# Editing a minibinder against a death-on-curing family toxin

Target, a type II toxin-antitoxin system death-on-curing family toxin from Pseudomonadota: MERKLLQSTLARPRQISAYVRAPSIIDMAAAYTAEIVRNHPFIDGNKRTGFMAGVLFLEPNGYRFTASEEDAAQAVLGLAAGTLDEQGYAAFLRANASFL

Starting minibinder, 92 residues: PPDSFRFRRLSDRRTPTRRVLEYAFLDDDGRILLSVRAERNSVTRTFRFEASVPGAPAQTLVIEIPNPETFRSLPVAGDAITQFLLAVEAQR

Here is the predicted structure of the unmutated complex.
């Protein structure tokens, strides 16, 4: 029952090392967003609060969030609905954040 | 499951010593629910966050940066930013 791990392409370990510092910052930003969205601390506003916590975490660390409103909405709604997990949200941030 | 959310990026400005980012979150009628402004100032070595809810005074968080080339206290800063945003949202 390891189907999800068999498709791992570990043939490129050197490219992974190039992302060590950036993935940890991106992963932390995604964790802040997911924690708020998933824990649902408010009746309303969890999505915007979680989203902004992640974005404001990126900015002091030299990243600029560049996704469109539409792409951000799709990602945050997926996280809230459970159709996108925290690692998937981190991948969204990595694709939509430019290191300055 | 929550409804969709909407925002606009109001500014994304940069000078040699400052970077300013500002967002507004909107309800379904296009009214502002919350705005957030973030400024990195390399002269004062600070990050200043301002957030406001219509009808209430703006709230401010300032984070000092001991070394502008490192942000090693990232969990402390991230927790402070999160608590700040939670407090602002609670004003609604």
């Amino acid at each position: 029952m390891e189907r999800k791990l068999l498709q791992s392409t570990l043939a490129r370990p050197r490219q992974i090392s190039a992302y060590v510092r950036a993935p940890s910052i991106i992963d932390m930003a995604a964790a802040y967003t997911a924690e708020i969205v998933r824990n649902h601390p408010f009746i309303d506003g969890n999505k915007r609060t979680g989203f902004m916590a992640g974005v404001l975490f990126l900015e002091p660390n030299g990243y600029r969030f560049t996704a469109s409103e539409e792409d951000a909405a799709q990602a945050v709604l997926g996280l809230a609905a459970g159709t996108l997990d925290e690692q998937g949200y981190a991948a969204f941030l990595r694709a939509n954040a430019s290191f300055l | 499951p929550p409804d969709s959310f909407r925002f606009r990026r109001l500014s994304d400005r940069r000078t040699p010593t400052r970077r300013v980012l500002e967002y507004a979150f909107l309800d379904d009628d296009g009214r502002i629910l919350l705005s957030v402004r973030a400024e990195r100032n390399s002269v004062t070595r600070t990050f200043r966050f301002e957030a406001s809810v219509p009808g209430a005074p703006a709230q401010t968080l300032v984070i000092e940066i001991p070394n502008p080339e490192t942000f090693r206290s990232l969990p402390v800063a991230g927790d402070a930013i999160t608590q700040f945003l939670l407090a602002v949202e609670a004003q609604r």

The target site is largely helical, with a hydrophobic center (Phe51, Met52, Leu56), further greasy surface at Tyr32, Ile36 and Phe42, and charges including Arg48 and Glu59. The binder covers it with four strands and a helix.

All structures here are modeled, so read every effect on binding as a prediction, not a measurement. Each variant is built on and compared with the best design so far, called the reference.

## 1. F25L + F71P

Is F25L + F71P likely to hurt the interaction?

Result: No, predicted binding stays about the same, and the reference stands. Binder Leu25 keeps target Arg48 and Phe51 but loses Met52, while binder Pro71 gives up target Pro60 and Asn61. Those lost contacts appear dispensable here.

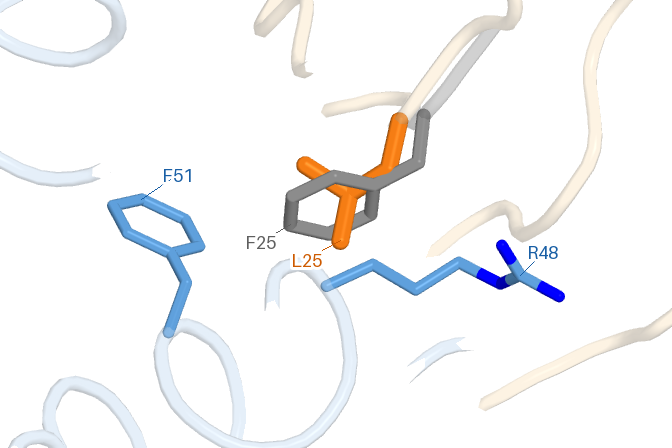
F25L by target Arg48 and Phe51, with the old side chain overlaid in gray, the new in orange and target residues in blue. The close-ups each come from a single predicted structure, whose polar contacts are dashed; the discussion ignores those that don't recur across predictions.

## 2. F25M + R72E

What does F25M + R72E do to the strength of the complex?

Result: It strengthens the modeled complex, and both edits carry forward. Binder Met25 meets target Arg48, Phe51 and Met52, just as phenylalanine did, and binder position 72 has no lasting contact either way. A more flexible side chain or the charge reversal could help, but these contacts cannot say which.

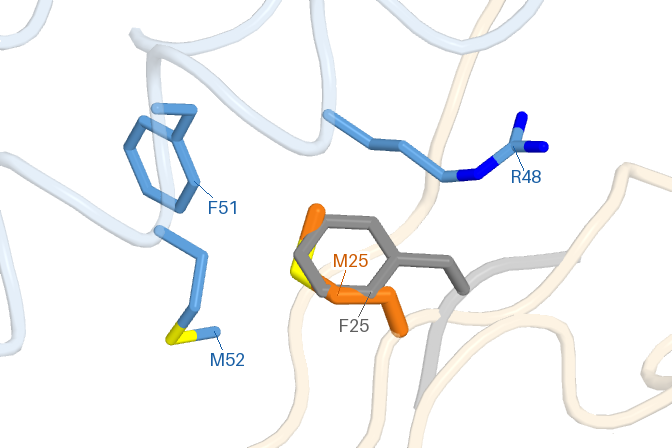
F25M beside target Arg48, Phe51 and Met52.

## 3. M25E + T82W

Up, down or flat: binding after M25E + T82W?

Result: Flat, as predicted, so neither edit is kept. In a shifted pose, binder Glu25 trades target Phe51 and Met52 for a salt bridge to Arg48. Binder Trp82 extends beyond target Ile36 to Pro13, Tyr32 and Glu35. Gains and losses may cancel.

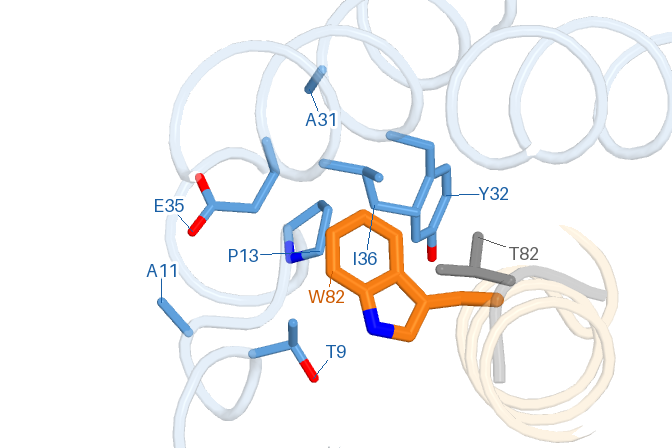
T82W among target Pro13, Tyr32, Glu35 and Ile36.

## 4. A24R + F47W

Would A24R + F47W bind any differently from the reference?

Result: Yes, more strongly in the prediction, and this becomes the reference. Binder position 24 stays off the target, while Trp47 rests on target Glu59 and Pro60 instead of Pro60 and Asn61. The larger ring may suit this edge, though neither edit is tested alone.

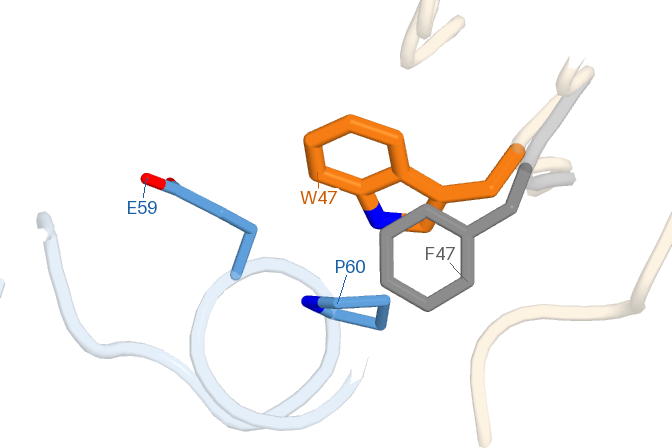
F47W beside target Glu59 and Pro60.

## 5. R6Y + L21F + L85Y

Is R6Y + L21F + L85Y likely to hurt the interaction?

Result: Yes, predicted binding falls sharply, and the edits are dropped. Binder Tyr6 settles against target Glu69, but binder Phe21 only grazes target Glu59. Binder Tyr85 keeps target Met52 and Leu56 yet loses Ala53, suggesting that a bulky, polar-tipped ring fits poorly where leucine sat.

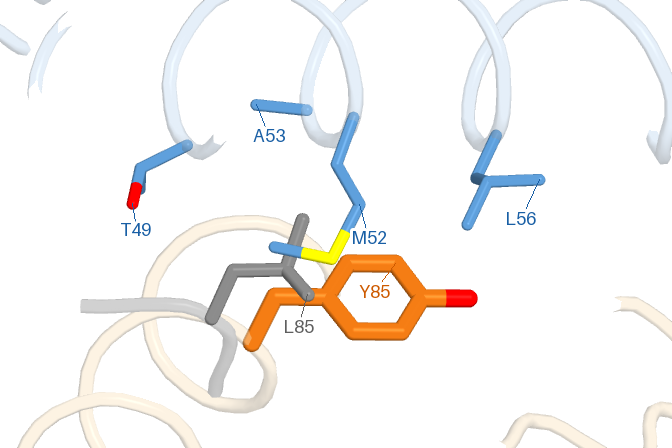
L85Y among target Thr49, Met52, Ala53 and Leu56.

## 6. L33F + A90R

What does L33F + A90R do to the strength of the complex?

Result: It is predicted to weaken it, so the reference stays. Binder Phe33 lies against target Arg48 as leucine did. Binder Arg90 exchanges a faint touch on target Phe42 for a salt bridge to Glu2. These contacts do not explain the decline.

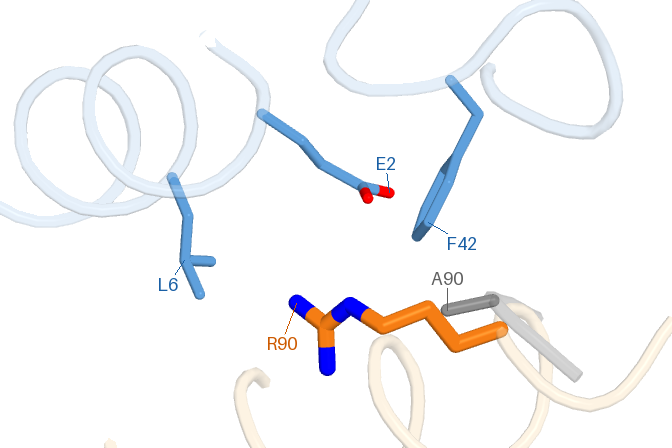
A90R with target Glu2, Leu6 and Phe42.

## 7. G78L + D79Q

Up, down or flat: binding after G78L + D79Q?

Result: Down in the model, and neither edit is kept. On the binder helix, Leu78 adds packing against target Met28, Tyr32 and Phe57. However, replacing binder Asp79 removes hydrogen bonds to target Tyr32 and a salt bridge to Arg14. The polar losses may outweigh the added hydrophobic contact.

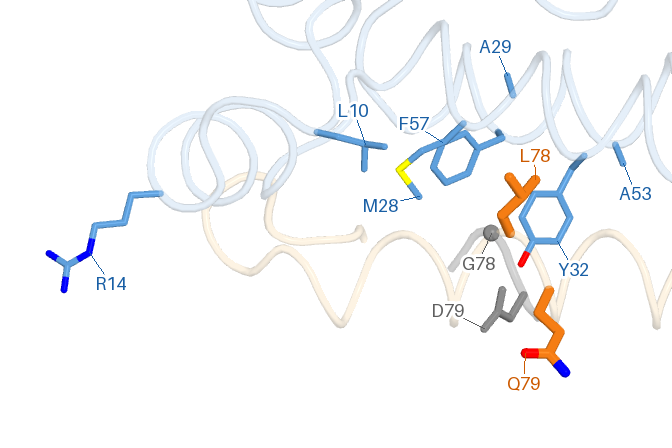
G78L + D79Q near target Arg14, Met28, Tyr32 and Phe57.

## 8. D3F + Q83L + L85I

Would D3F + Q83L + L85I bind any differently from the reference?

Result: Yes, it is expected to bind far more weakly and is set aside. The pose shifts, with binder Phe3 taking over target Lys47 and Ala73 from binder Phe5. Binder position 83 moves from target Leu10 to Leu6, and binder Ile85 retains only target Leu56. Competing rings or isoleucine's branching near the backbone could be responsible.

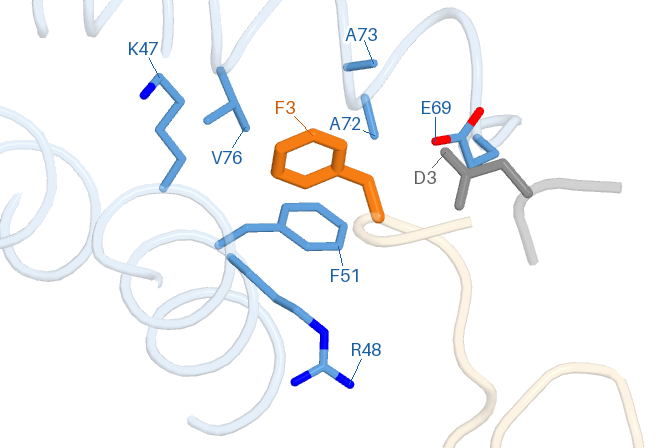
D3F among target Lys47, Arg48, Phe51, Glu69, Ala73 and Val76.

## 9. F5Y + Y23K

Is F5Y + Y23K likely to hurt the interaction?

Result: No, computed binding is about level, and the reference stands. Binder Tyr5 loses target Ala72, Ala73, Val76 and Leu77. Binder Lys23 keeps target Met52 and Val55 and forms a salt bridge to Glu59, but binder Arg19 loses its own, so one charge pair may simply replace another.

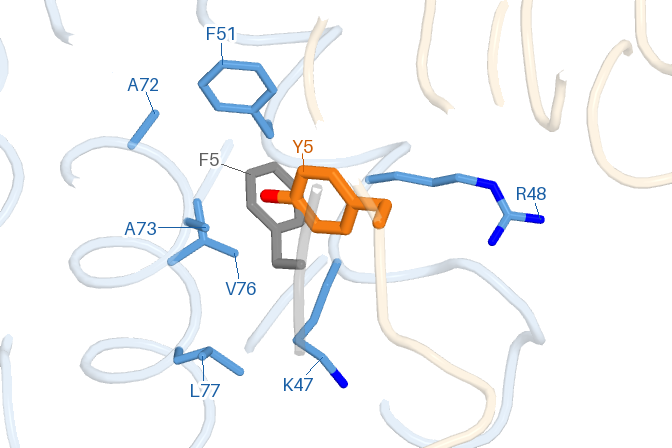
F5Y with target Lys47, Arg48, Phe51, Ala73 and Val76.

## 10. L21I + F71E + S73E

What does L21I + F71E + S73E do to the strength of the complex?

Result: It strengthens the predicted complex, and all three edits join the reference. Binder Ile21 eases away from target Glu59, binder Glu71 just brushes target Ala22, and binder Glu73 makes no stable contact. Elsewhere, binder Arg9 gains a salt bridge to target Glu59, but that also appears in variants 5 and 7. The contacts leave the gain unexplained.

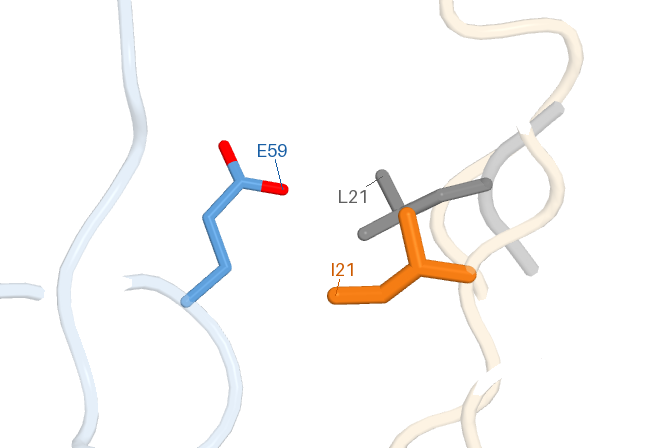
L21I beside target Glu59.

## 11. L86A + E89L

Up, down or flat: binding after L86A + E89L?

Result: Far down in the prediction, so both edits are discarded. Binder Ala86 still meets target Phe42 but no longer reaches Ile36. Binder Leu89 touches target Thr49, giving up Phe42 and the salt bridge to Arg48. Lost packing and lost charge pairing could both contribute.

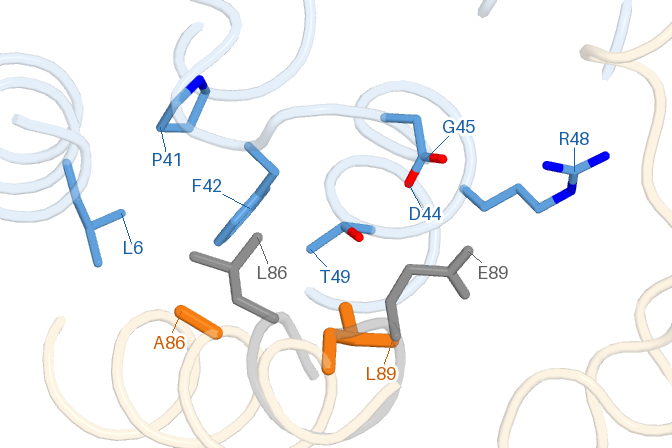
L86A + E89L near target Phe42, Arg48 and Thr49.

## 12. R9M + L74A + L86Q

Would R9M + L74A + L86Q bind any differently from the reference?

Result: Yes, more weakly in the model, and the reference stays. Binder Met9 loses arginine's links to target Glu59, Arg64 and Phe65. Binder Ala74 leaves the hydrophobic patch of target Ile25, Met28 and Phe57, and binder Gln86 loses target Ile36. Every edit removes contacts, so none can be singled out.

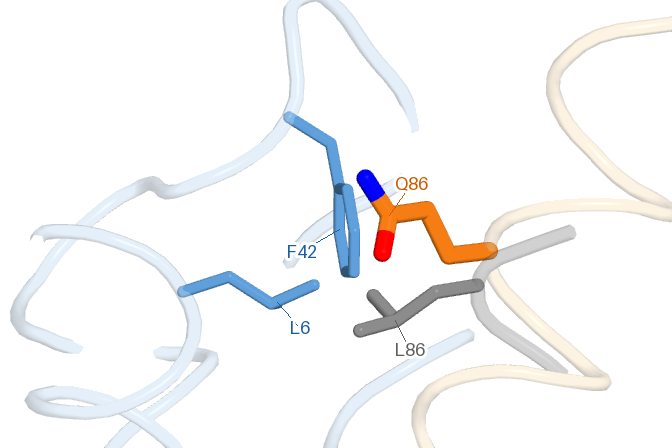
L86Q with target Leu6 and Phe42.

## 13. R40Q + D79I + L86Q

Is R40Q + D79I + L86Q likely to hurt the interaction?

Result: Yes, predicted binding weakens, and the edits are dropped. Binder Gln40 loses a hydrogen bond to the backbone of target Pro60, binder Ile79 loses those to target Tyr32, and binder Gln86 again misses target Ile36. Together with variants 7, 11 and 12, this suggests that binder Asp79 and Leu86 matter.

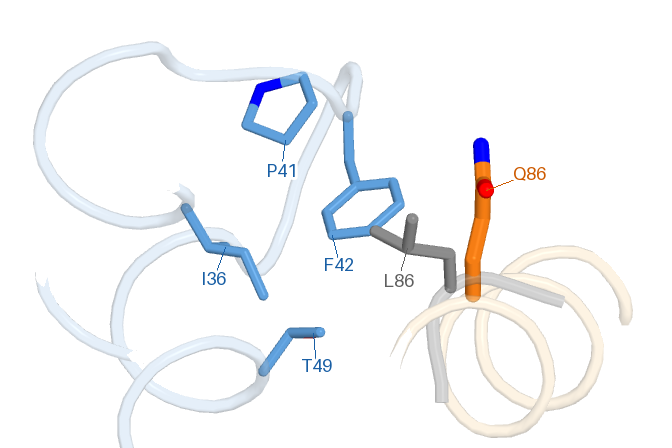
L86Q among target Ile36, Pro41, Phe42 and Thr49.

## 14. D3S + F7W + W47S

What does D3S + F7W + W47S do to the strength of the complex?

Result: Nothing notable is predicted, and the reference stands. Binder Ser3 loses a salt bridge to target Lys47, and binder Ser47 lets go of target Pro60 and Asn61. Binder Trp7 keeps target Phe51 and Phe65 while swapping Met52 for Glu69 and Ala72, which may compensate.

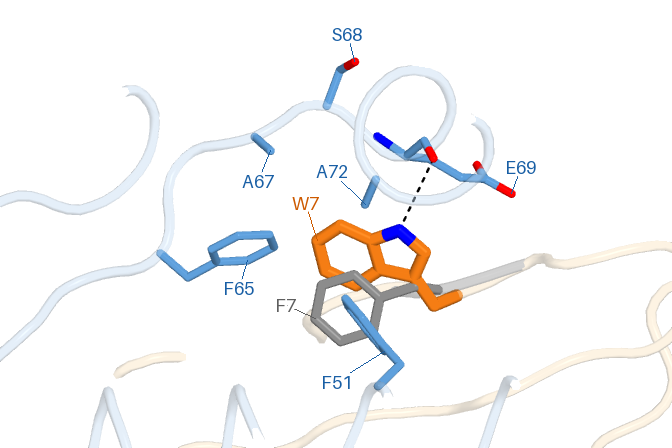
F7W among target Phe51, Phe65, Glu69 and Ala72.

## 15. L34G + E89Y

Up, down or flat: binding after L34G + E89Y?

Result: Steeply down in the model, so neither edit is kept. The pose shifts, and binder Gly34 has no side chain to cover target Met52. Binder Tyr89, like leucine in variant 11, meets target Thr49 instead of Phe42 and Arg48. The missing charge is again a plausible cause, though glycine may also loosen the binder's strand.

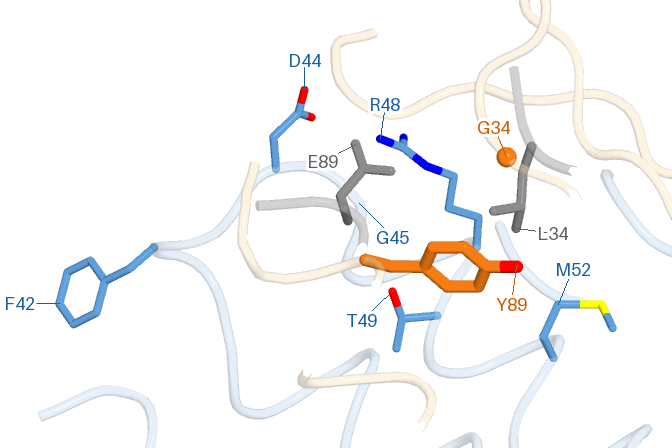
L34G + E89Y near target Phe42, Arg48, Thr49 and Met52.

## 16. R19I + W47F

Would R19I + W47F bind any differently from the reference?

Result: Yes, it is expected to bind more weakly, and the reference stays. Binder Ile19 cannot make arginine's hydrogen bonds to the backbone of target Glu59 and Tyr63. Binder Phe47 keeps target Pro60 but loses Asn61. Since variant 14 tolerates losing this ring, R19I seems the likelier cause, though other edits there cloud the comparison.

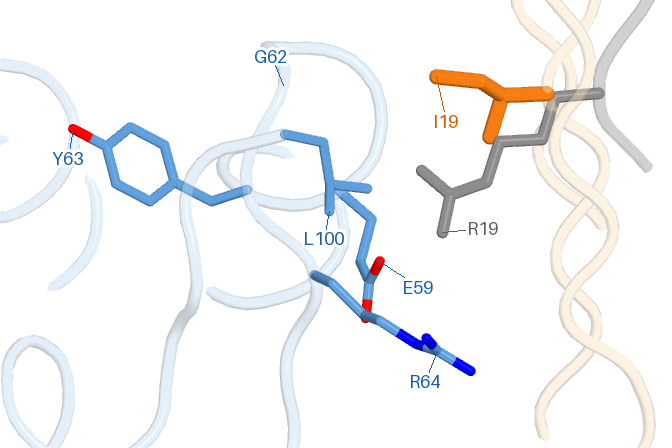
R19I near target Glu59, Tyr63 and Arg64.

## The final design and what the target wants

The best design is variant 10, which carries L21I + A24R + F25M + F47W + F71E + R72E + S73E. It is predicted to bind far better than the start, with a confidently modeled interface.

Final sequence: PPDSFRFRRLSDRRTPTRRVIEYRMLDDDGRILLSVRAERNSVTRTWRFEASVPGAPAQTLVIEIPNPETEEELPVAGDAITQFLLAVEAQR

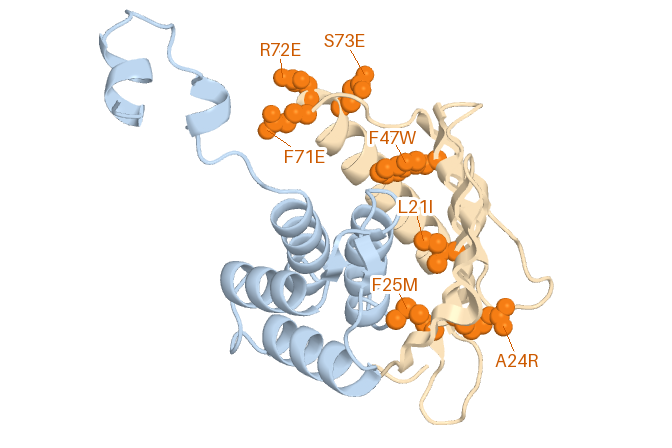
The final complex, with the target pale blue, the binder pale orange and side chains that differ from the start as orange spheres.

The predictions favor a hydrophobic center of well-matched shape. On the binder helix, that means Leu85 against target Met52, Ala53 and Leu56, binder Leu86 against target Ile36 and Phe42, and probably binder Leu74 against target Ile25, Met28 and Phe57. Binder Phe5, Phe7, Tyr23, Met25 and Leu34 cover the region around target Phe51 and Met52, and all but Leu34 are replaced in some variant without a net predicted cost.

Around that center, they favor specific polar partners: binder Glu89 for target Arg48, binder Asp79 for target Tyr32, and binder arginines 9, 19 and 40 for the target backbone from Glu59 to Phe65. Binder Trp47 and glutamates 71 to 73 accompany predicted gains, but edits always come in groups, so individual roles remain inferences.

The models argue against hydrophobic or aromatic replacements for binder Glu89, uncharged ones for Asp79, reshaping Leu85, and making Leu86 small or polar. They also caution against judging an edit by its new contacts alone, since added packing or an extra salt bridge can accompany weaker predicted binding.